# Mutations in a nanobody modeled against a halobacterial output domain-containing protein

Target, a halobacterial output domain-containing protein: MSDSSEDGPTYHYTFDPSLQDPVYDVVETIADLEGVEVDELPSVHETVDGMVDNVFSNPPAPEAQVEVSFTYAGYRIRLHQDGNATFIKVA

Starting binder, a 117-residue nanobody (VHH): EVQLVESGGGLVQPGRSLTLSCAASGFAVSEWVVGWYRQAPGKQRELVAAIIDEVIAYADSVKGRFTISRDNAKNSIYLQMNSLRPEDTALYYCAAAEPGRVQMQYWGQGTQVTVSS

A model of the two together, with the target as the first chain:
């Protein structure tokens, strides 16, 4: 057991997926939360882009909304197709 | 040739659990987007869950109840379905796509899950 079993704070955002790629929104949001420039963050792994593209580009039935979860830059991210996102800082 | 073979479907009572399996050949499940879709009568086919590497997607309707997993050594994908409800009744398909593809390229034959009293 580690004393990091409790996650840090949770941040909630609403992105507009019609404006830009939600992956860019994730990177920009973490840069803001960490007080750094975007180019100081690691590159997003290609599997994240692949999942978002595959899942979000195949439109589901209106009631069948989807959430993608992944870890990036010390955060556990949940990204929903409607543009809602949560960021949990992992201790 | 890529093949996906589902198994594990059946008739179960509401509130019970069921595990679906998908045996894959012709590609490594660790390297592609793999997942489960379902189609109920009169409904559009919908994503249930998908996984590549450490990236996971779930439909809202199953989040917290269903868990997707894979066994790279057996080249297989699983769907653990807990707390089953009548609305989970559907034909469940295993599906796969190369990274970067926007559509699933390969589909299994489907396995029927029926949740009824």
């Amino acid at each position: 057991m580690s004393d990091s079993s409790e996650d840090g704070p949770t941040y909630h955002y609403t992105f507009d997926p019609s404006l830009q790629d939600p992956v860019y929104d994730v990177v920009e949001t973490i840069a803001d939360l960490e007080g750094v420039e975007v180019d100081e963050l690691p590159s997003v792994h290609e599997t994240v882009d692949g999942m978002v593209d595959n899942v979000f580009s195949n439109p589901p039935a209106p009631e069948a909304q989807v959430e993608v979860s992944f870890t990036y830059a010390g955060y556990r991210i949940r990204l929903h197709q409607d543009g809602n996102a949560t960021f949990i800082k992992v201790a | 040739e890529v093949q996906l073979v589902e198994s594990g479907g059946g008739l179960v009572q509401p509130g019970r659990s069921l595990t679906l399996s998908c045996a894959a050949s012709g590609f490594a499940v660790s390297e592609w987007v793999v997942g489960w879709y379902r189609q109920a009568p009169g409904k559009q086919r919908e994503l249930v869950a998908a996984i590549i590497d450490e990236v996971i997607a779930y439909a809202d309707s199953v989040k917290g109840r269903f868990t997707i997993s894979r066994d790279n050594a057996k080249n297989s994908i699983y769907l653990q379905m807990n707390s089953l409800r009548p609305e989970d009744t559907a034909l469940y398909y295993c599906a796969a796509a190369e990274p970067g593809r926007v559509q699933m390229q390969y589909w299994g034959q489907g396995t029927q899950v029926t949740v009824s009293s």

The site combined a helical stretch of the target, including Thr47, Met51 and Asn54, with a strand spanning Val66 to Phe70. The binder's second complementarity-determining region (CDR2) paired with that strand through backbone hydrogen bonds and set side chains against the helical face. Framework residues extended the interface, and CDR3 reached target Asn54 and Asn58.

All structures and outcomes were computed, so each verdict reflects a predicted interface rather than an assay. Numbering is sequential along each chain, not by an antibody scheme. All mutations were in the binder, and each round was built on and compared with the working design, the best variant up to that point.

## Round 1: Val102Arg

Binder Val102, in CDR3, made a backbone hydrogen bond to target Asn58. With Val102Arg, the complex was predicted to form far more readily, and this variant became the working design.

The arginine gave up that bond and only grazed target Asp53, Asn54 and Ser57, while binder Ala57 gained packing against target Met51 and Val55. A polar side chain may suit this polar patch better than valine, although such light contacts hardly explain the size of the gain.

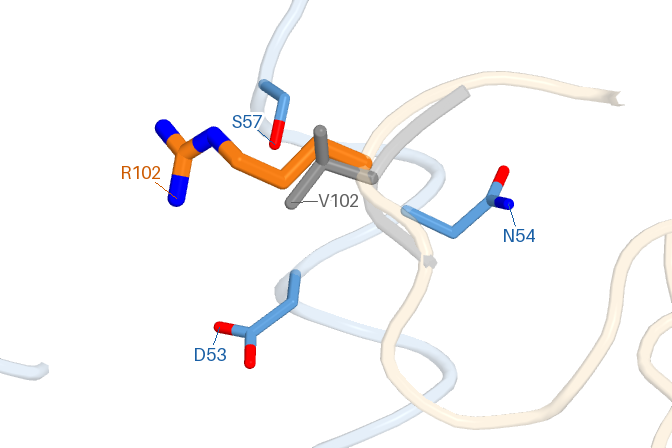
Val102Arg beside target Asp53, Asn54 and Ser57, with the old side chain gray, the new one orange and target residues blue. Throughout, dashed lines are the polar contacts of just the one model drawn; some don't hold up in repeat predictions, and the text doesn't count them.

## Round 2: Val55Trp, Ala57Tyr, Arg102Tyr

Binder Val55 nestled among target Thr47, Val48, Met51 and Phe70, and binder Ala57 against target Met51, Val55 and Val68. Binder Arg102 skimmed the polar patch. The triple mutant was a far weaker predicted hit than the working design and was dropped.

No reliable binding arrangement emerged. Aromatic rings probably overfilled the two CDR2 sites, though no mutation was tested alone.

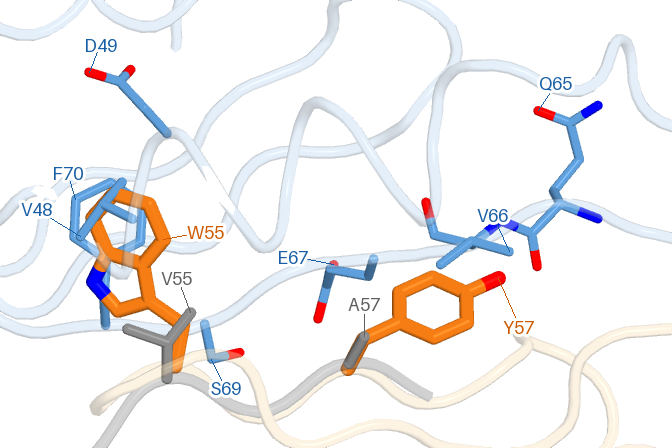
Val55Trp and Ala57Tyr laid onto the earlier design's pose, near target Val48, Val66, Glu67 and Phe70.

## Round 3: Ile52Thr, Glu54Gln, Arg102His

Binder Ile52 rested on target Thr47 and Met51, binder Glu54 brushed target Ser69 and Phe70, and binder Arg102 bordered the polar patch. In this variant, the modeled interaction was greatly weakened, and the working design stood.

Thr52 only grazed target Asp49, Gln54 met target Thr47, and His102 made a backbone hydrogen bond to target Asn54. Binder positions 52, 55 and 57 all lost their packing with target Met51, a plausible cause of the decline.

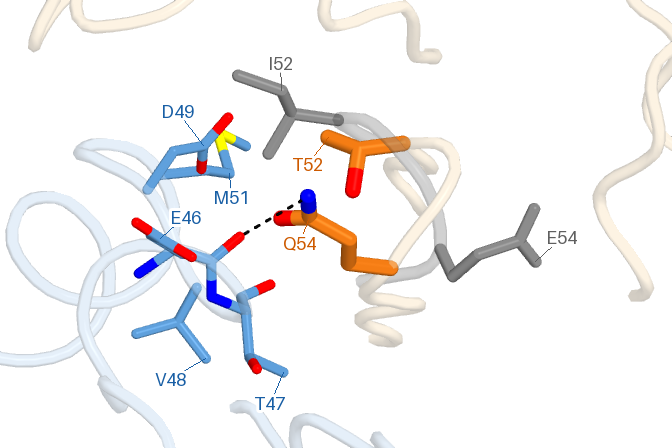
Glu54Gln and Ile52Thr with target Thr47, Asp49 and Met51.

## Round 4: Val55Leu

Binder Val55 contacted target Thr47, Val48, Met51 and Phe70. Val55Leu was modeled alone and appeared to impair binding, so valine stayed.

Leucine kept all those partners except Thr47, but binder Ala50 and Ala57 lost their packing against target Met51. Since both side chains are hydrophobic, shape probably mattered: the longer leucine may have nudged its neighbors off the target.

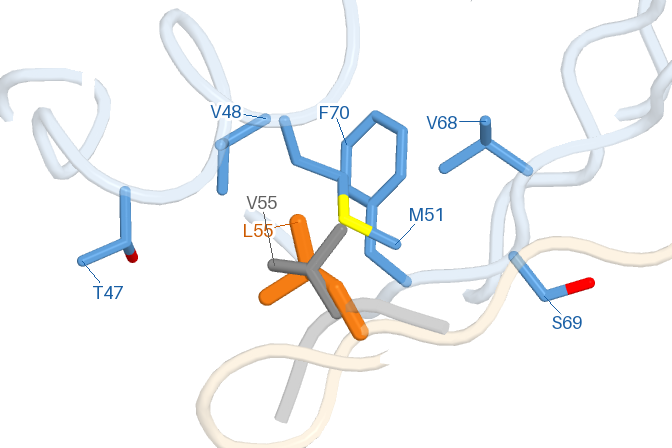
Val55Leu among target Thr47, Val48, Met51 and Phe70.

## Round 5: Ile56Thr, Arg102Glu

Binder Ile56 paired backbone to backbone with target Ser69, and binder Arg102 lightly touched target Asp53, Asn54 and Ser57. With both mutations, predicted affinity rose, and the pair entered the working design.

Thr56 kept the backbone bond, and Glu102 settled against target Ser57. Threonine is more polar than isoleucine but shares its strand-favoring β-branch. Either that change or the new packing could have helped.

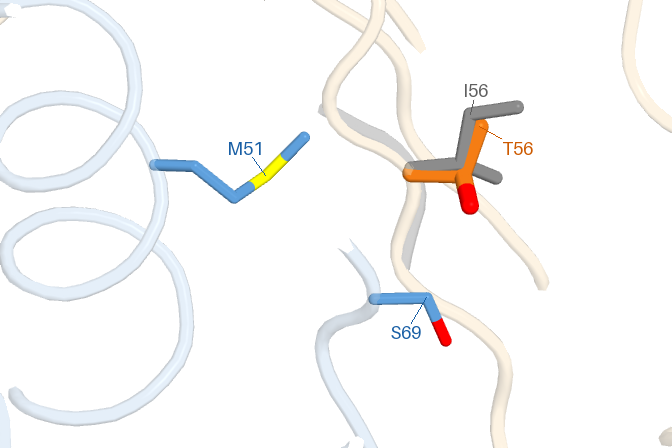
Ile56Thr with target Met51 and Ser69.

## Round 6: Val55Tyr, Arg101His, Gln103Ile

Binder Val55 occupied the pocket beside target Phe70. Binder Arg101 made a backbone hydrogen bond to target Asn54, and binder Gln103 brushed target Asn54 and Asn58. With these mutations, the complex was predicted to form far less readily, and none was kept.

The binder could not be placed with confidence. Crowding at position 55 would fit the leucine and tryptophan results, but the CDR3 mutations may have contributed.

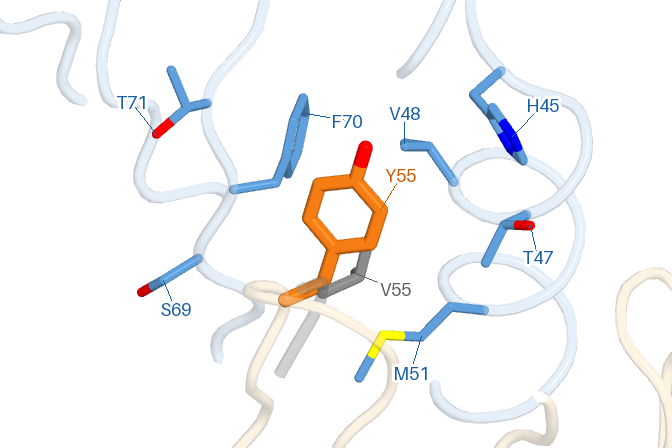
Val55Tyr with target Thr47, Val48, Met51 and Phe70.

## Round 7: Ile52Ser, Ala57Gly

Binder Ile52 lay against target Thr47 and Met51, and binder Ala57 against target Met51, Val55 and Val68. The double mutant was a weaker predicted hit than the working design and was set aside.

Ser52 still met target Met51, but Gly57 made only glancing contacts. Binder Gln44 gained packing with target Pro60. Trimming both side chains probably buried less hydrophobic surface, and glycine may also have loosened the strand.

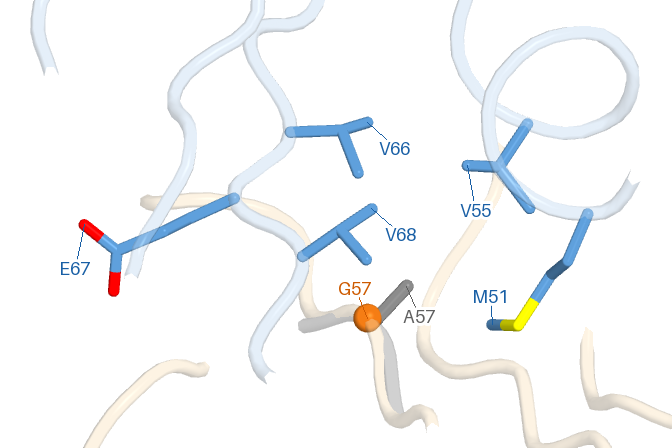
Ala57Gly facing target Met51, Val55 and Val68.

## Round 8: Val33Ser, Tyr58Asp, Gly100Asn

Binder Val33, in CDR1, grazed target Gly50, Met51 and Asn54. Binder Tyr58 paired with the backbone of target Glu67, and binder Gly100 skimmed target Gly50 and Asp53. In this variant, the computed interaction was greatly weakened, and nothing was carried forward.

Ser33 contacted target Met51 and Asp58 kept the backbone bond, while Asn100 had no stable partner. The binder shifted, gaining contacts that included target Val52 but losing packing made by its own Leu47, Ala50 and Ile52. That shift may explain the decline, though its source was not isolated.

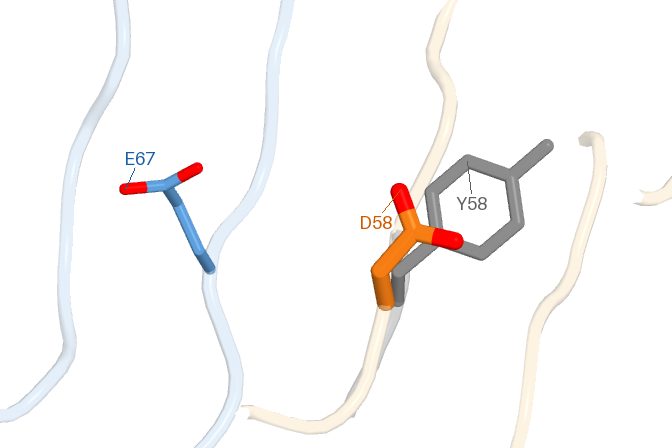
Tyr58Asp beside target Glu67.

## Round 9: Asp53Tyr, Thr56Gln

Binder Asp53 leaned on target Thr47, and binder Thr56 paired with target Ser69. Modeled together, the mutations appeared to impair binding and were not retained.

Both contacts survived, but binder Ala57 lost its packing with target Met51. CDR2 may have sat less snugly, although the contacts did not show which mutation was responsible.

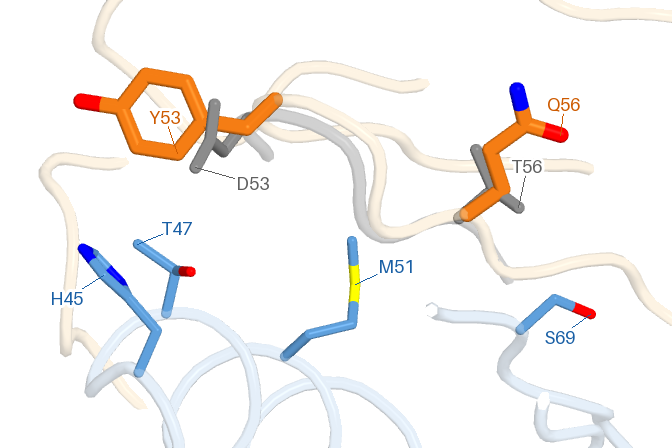
Thr56Gln and Asp53Tyr with target His45, Thr47, Met51 and Ser69.

## Round 10: Val33Ile, Thr56Ile, Arg101Glu

Binder Val33 lightly touched the helical face, while binder Thr56 and Arg101 made backbone hydrogen bonds to target Ser69 and Asn54, respectively. With all three mutations, predicted affinity held about steady, and the working design was unchanged.

Ile33 pressed against target Met51 and Asn54, and both hydrogen bonds persisted. Reliance on the backbone may explain why even a charge reversal was tolerated, though opposing effects could have canceled.

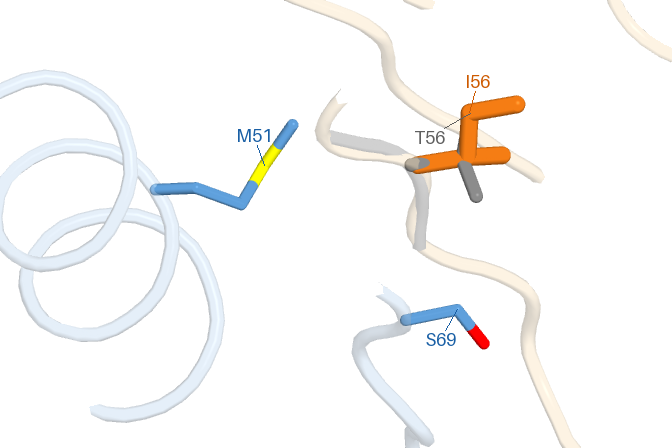
Thr56Ile with target Met51 and Ser69.

## Round 11: Tyr58Pro

Binder Tyr58 shared a backbone hydrogen bond with target Glu67. With Tyr58Pro, the complex was predicted to form far less readily, and tyrosine stayed.

No dependable pose was found. Proline lacks an amide hydrogen and restricts backbone geometry, so it probably disrupted the strand pairing.

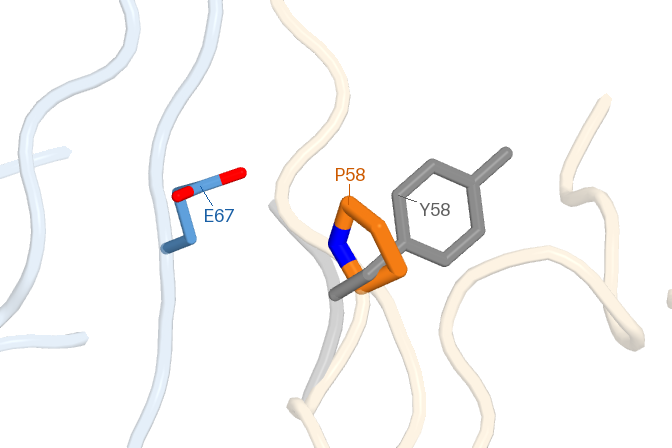
Tyr58Pro laid onto the earlier design's pose, beside target Glu67.

## Round 12: Val34Thr

Binder Val34, in CDR1, had no consistent contact with the target. The Val34Thr binder was a predicted hit comparable to the working design and was not adopted.

Threonine likewise stayed clear of the target. Its similar size and branching probably left the interface undisturbed.

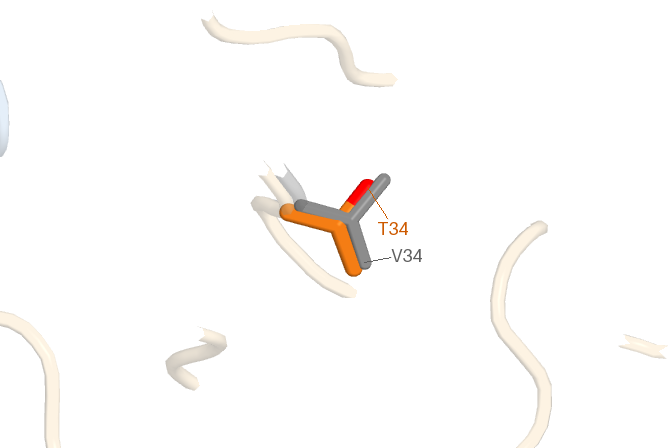
Val34Thr, with no target residue close enough to be drawn.

## Round 13: Val33Ile

Binder Val33 only just reached target Gly50, Met51 and Asn54. In the Val33Ile variant, the modeled interaction was preserved at about the same level, and the working design kept valine.

The longer isoleucine again fitted against target Met51 and Asn54. Closer packing here was apparently not enough by itself to improve the design.

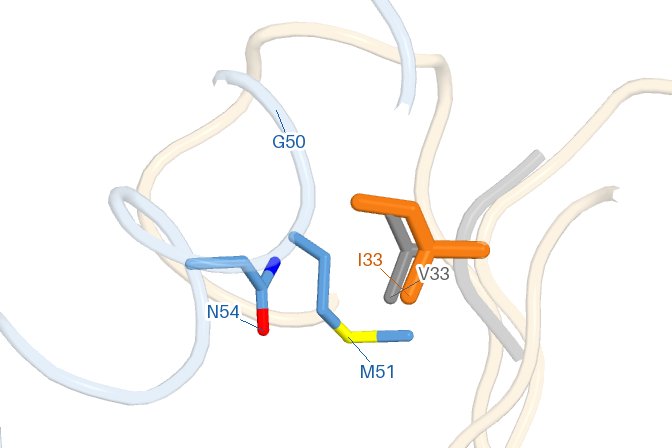
Val33Ile with target Gly50, Met51 and Asn54.

## Round 14: Ala57Leu, Gly100Ser

Binder Ala57 sat against target Met51, Val55 and Val68, and binder Gly100 brushed target Gly50 and Asp53. When modeled, the pair appeared to impair binding severely and was discarded.

The binder's placement became uncertain. Leucine may have been too large for the space between the target's helix and strand, although a cost from replacing the flexible glycine could not be excluded.

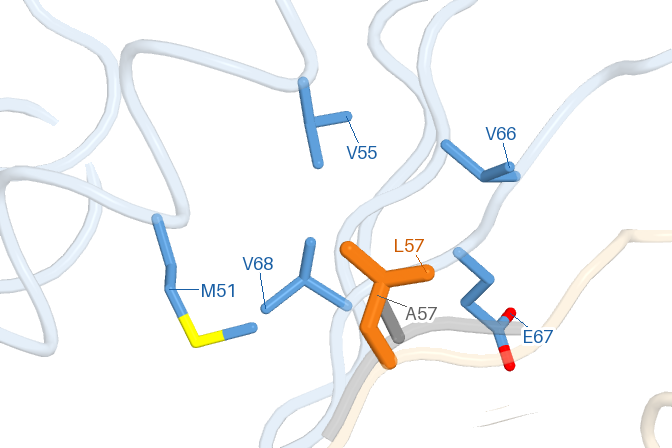
Ala57Leu with target Met51, Val55 and Val68.

## Round 15: Ile52Leu, Glu102Val, Gln103Thr

Binder Ile52 contacted target Thr47 and Met51, binder Glu102 rested on target Ser57, and binder Gln103 grazed target Asn54 and Asn58. With these mutations, predicted affinity fell sharply, and the working design stood.

Leu52 kept target Thr47 but lost Met51. Val102 regained the backbone bond to target Asn58, and Thr103 retained the light contacts. Both the lost packing and the return of valine, disfavored in round 1, were plausible causes.

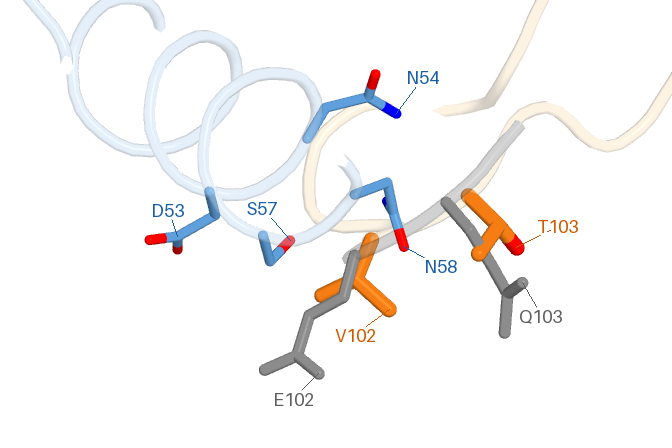
Glu102Val and Gln103Thr with target Asp53, Asn54, Ser57 and Asn58.

## Round 16: Ile51Trp, Ala57Tyr, Tyr58Lys

Binder Ile51 skimmed target Met51, binder Ala57 filled the space beside target Val68, and binder Tyr58 paired with target Glu67. With this CDR2 triple mutation, the complex was predicted to form far less readily, and the variant was dropped.

No convincing arrangement of the complex resulted. As in rounds 2 and 14, bulk at position 57 was a likely contributor, but it again came with other mutations.

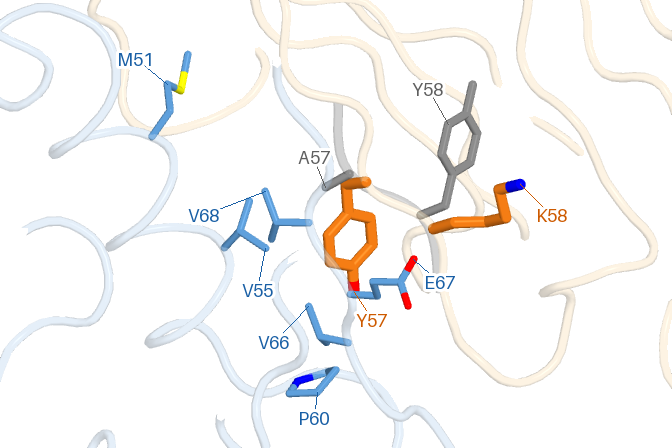
Ala57Tyr and Tyr58Lys laid onto the earlier design's pose, near target Met51, Val55, Glu67 and Val68.

## Round 17: Val33Ile, Pro99Val, Glu102Arg

Binder Val33 grazed the helical face, binder Pro99 had no stable target contact, and binder Glu102 lay against target Ser57. The triple mutant was a stronger predicted hit and became the working design.

Ile33 met target Met51 and Asn54, Val99 brushed target Glu46 and Gly50, and Arg102 resumed its light contacts with the polar patch. Because Val33Ile alone had been neutral, the gain probably involved CDR3. Removing proline may have relaxed the loop, or arginine may have complemented target Asp53.

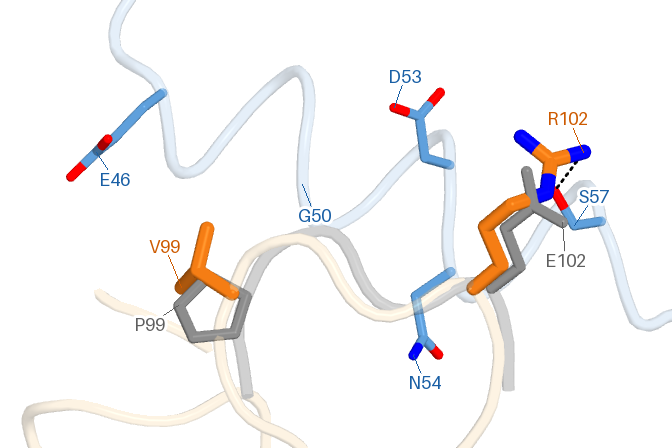
Glu102Arg and Pro99Val with target Glu46, Gly50, Asp53, Asn54 and Ser57.

## Round 18: Asp53Ser, Ala97Tyr

Binder Asp53 rested on target Thr47, and binder Ala97, in CDR3, lightly touched target Asn54. In this variant, the computed interaction was greatly weakened, and neither mutation was kept.

Ser53 scarcely reached target Thr47. Tyr97 pressed against target Asn54, which lost its hydrogen bond with binder Arg101. The ring may have displaced CDR3, though the shorter side chain at position 53 could also have mattered.

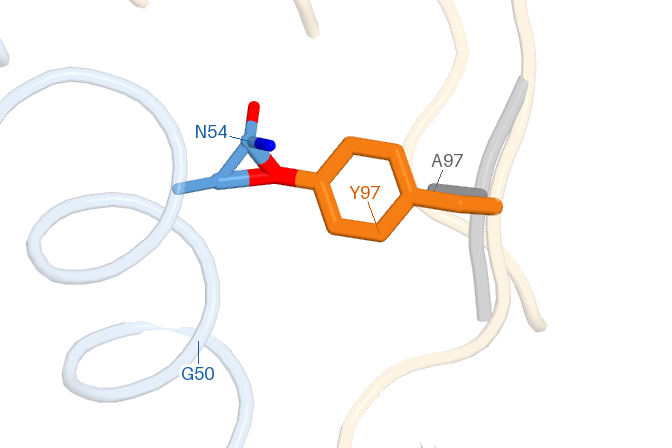
Ala97Tyr with target Gly50 and Asn54.

## The best design

The round 17 variant ranked highest, with a confidently modeled interface and far better predicted binding than the start. It differed from the start by Val33Ile, Ile56Thr, Pro99Val and Val102Arg.

Final sequence: EVQLVESGGGLVQPGRSLTLSCAASGFAVSEWIVGWYRQAPGKQRELVAAIIDEVTAYADSVKGRFTISRDNAKNSIYLQMNSLRPEDTALYYCAAAEVGRRQMQYWGQGTQVTVSS

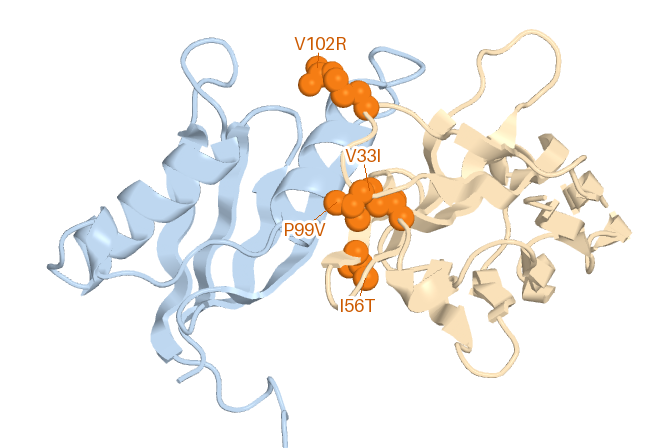
The whole final complex, with the target pale blue, the binder pale orange and side chains that differ from the start as orange spheres.

## What this target wants from a binder

The predictions favored a closely fitted hydrophobic surface around target Met51, built from binder Ala50, Ile52, Val55 and Ala57, with valine or isoleucine at position 33. No variant replacing the β-branched residues at binder positions 52 and 55, or the small alanine at 57, fared as well, although only Val55Leu was tested alone.

They also favored intact backbone pairing of binder positions 56 and 58 with target Ser69 and Glu67, with threonine or isoleucine at 56 and tyrosine at 58. In the unvaried framework, Leu47 covered target Val55 and Val66, Asp60 hydrogen-bonded to target Gln65 and His80, and Lys63 formed a salt bridge with target Glu67. In CDR3, the better designs kept the backbone bond from position 101 to target Asn54 and carried a long, charged side chain, arginine or glutamate, at 102.

The clearest choices to avoid in the binder, on these predictions, were proline at 58, valine at 102 and side chains larger than valine at 55. Combined mutations also argued against bulk or glycine at 57, small polar residues at 52 and, more tentatively, a large ring at 97.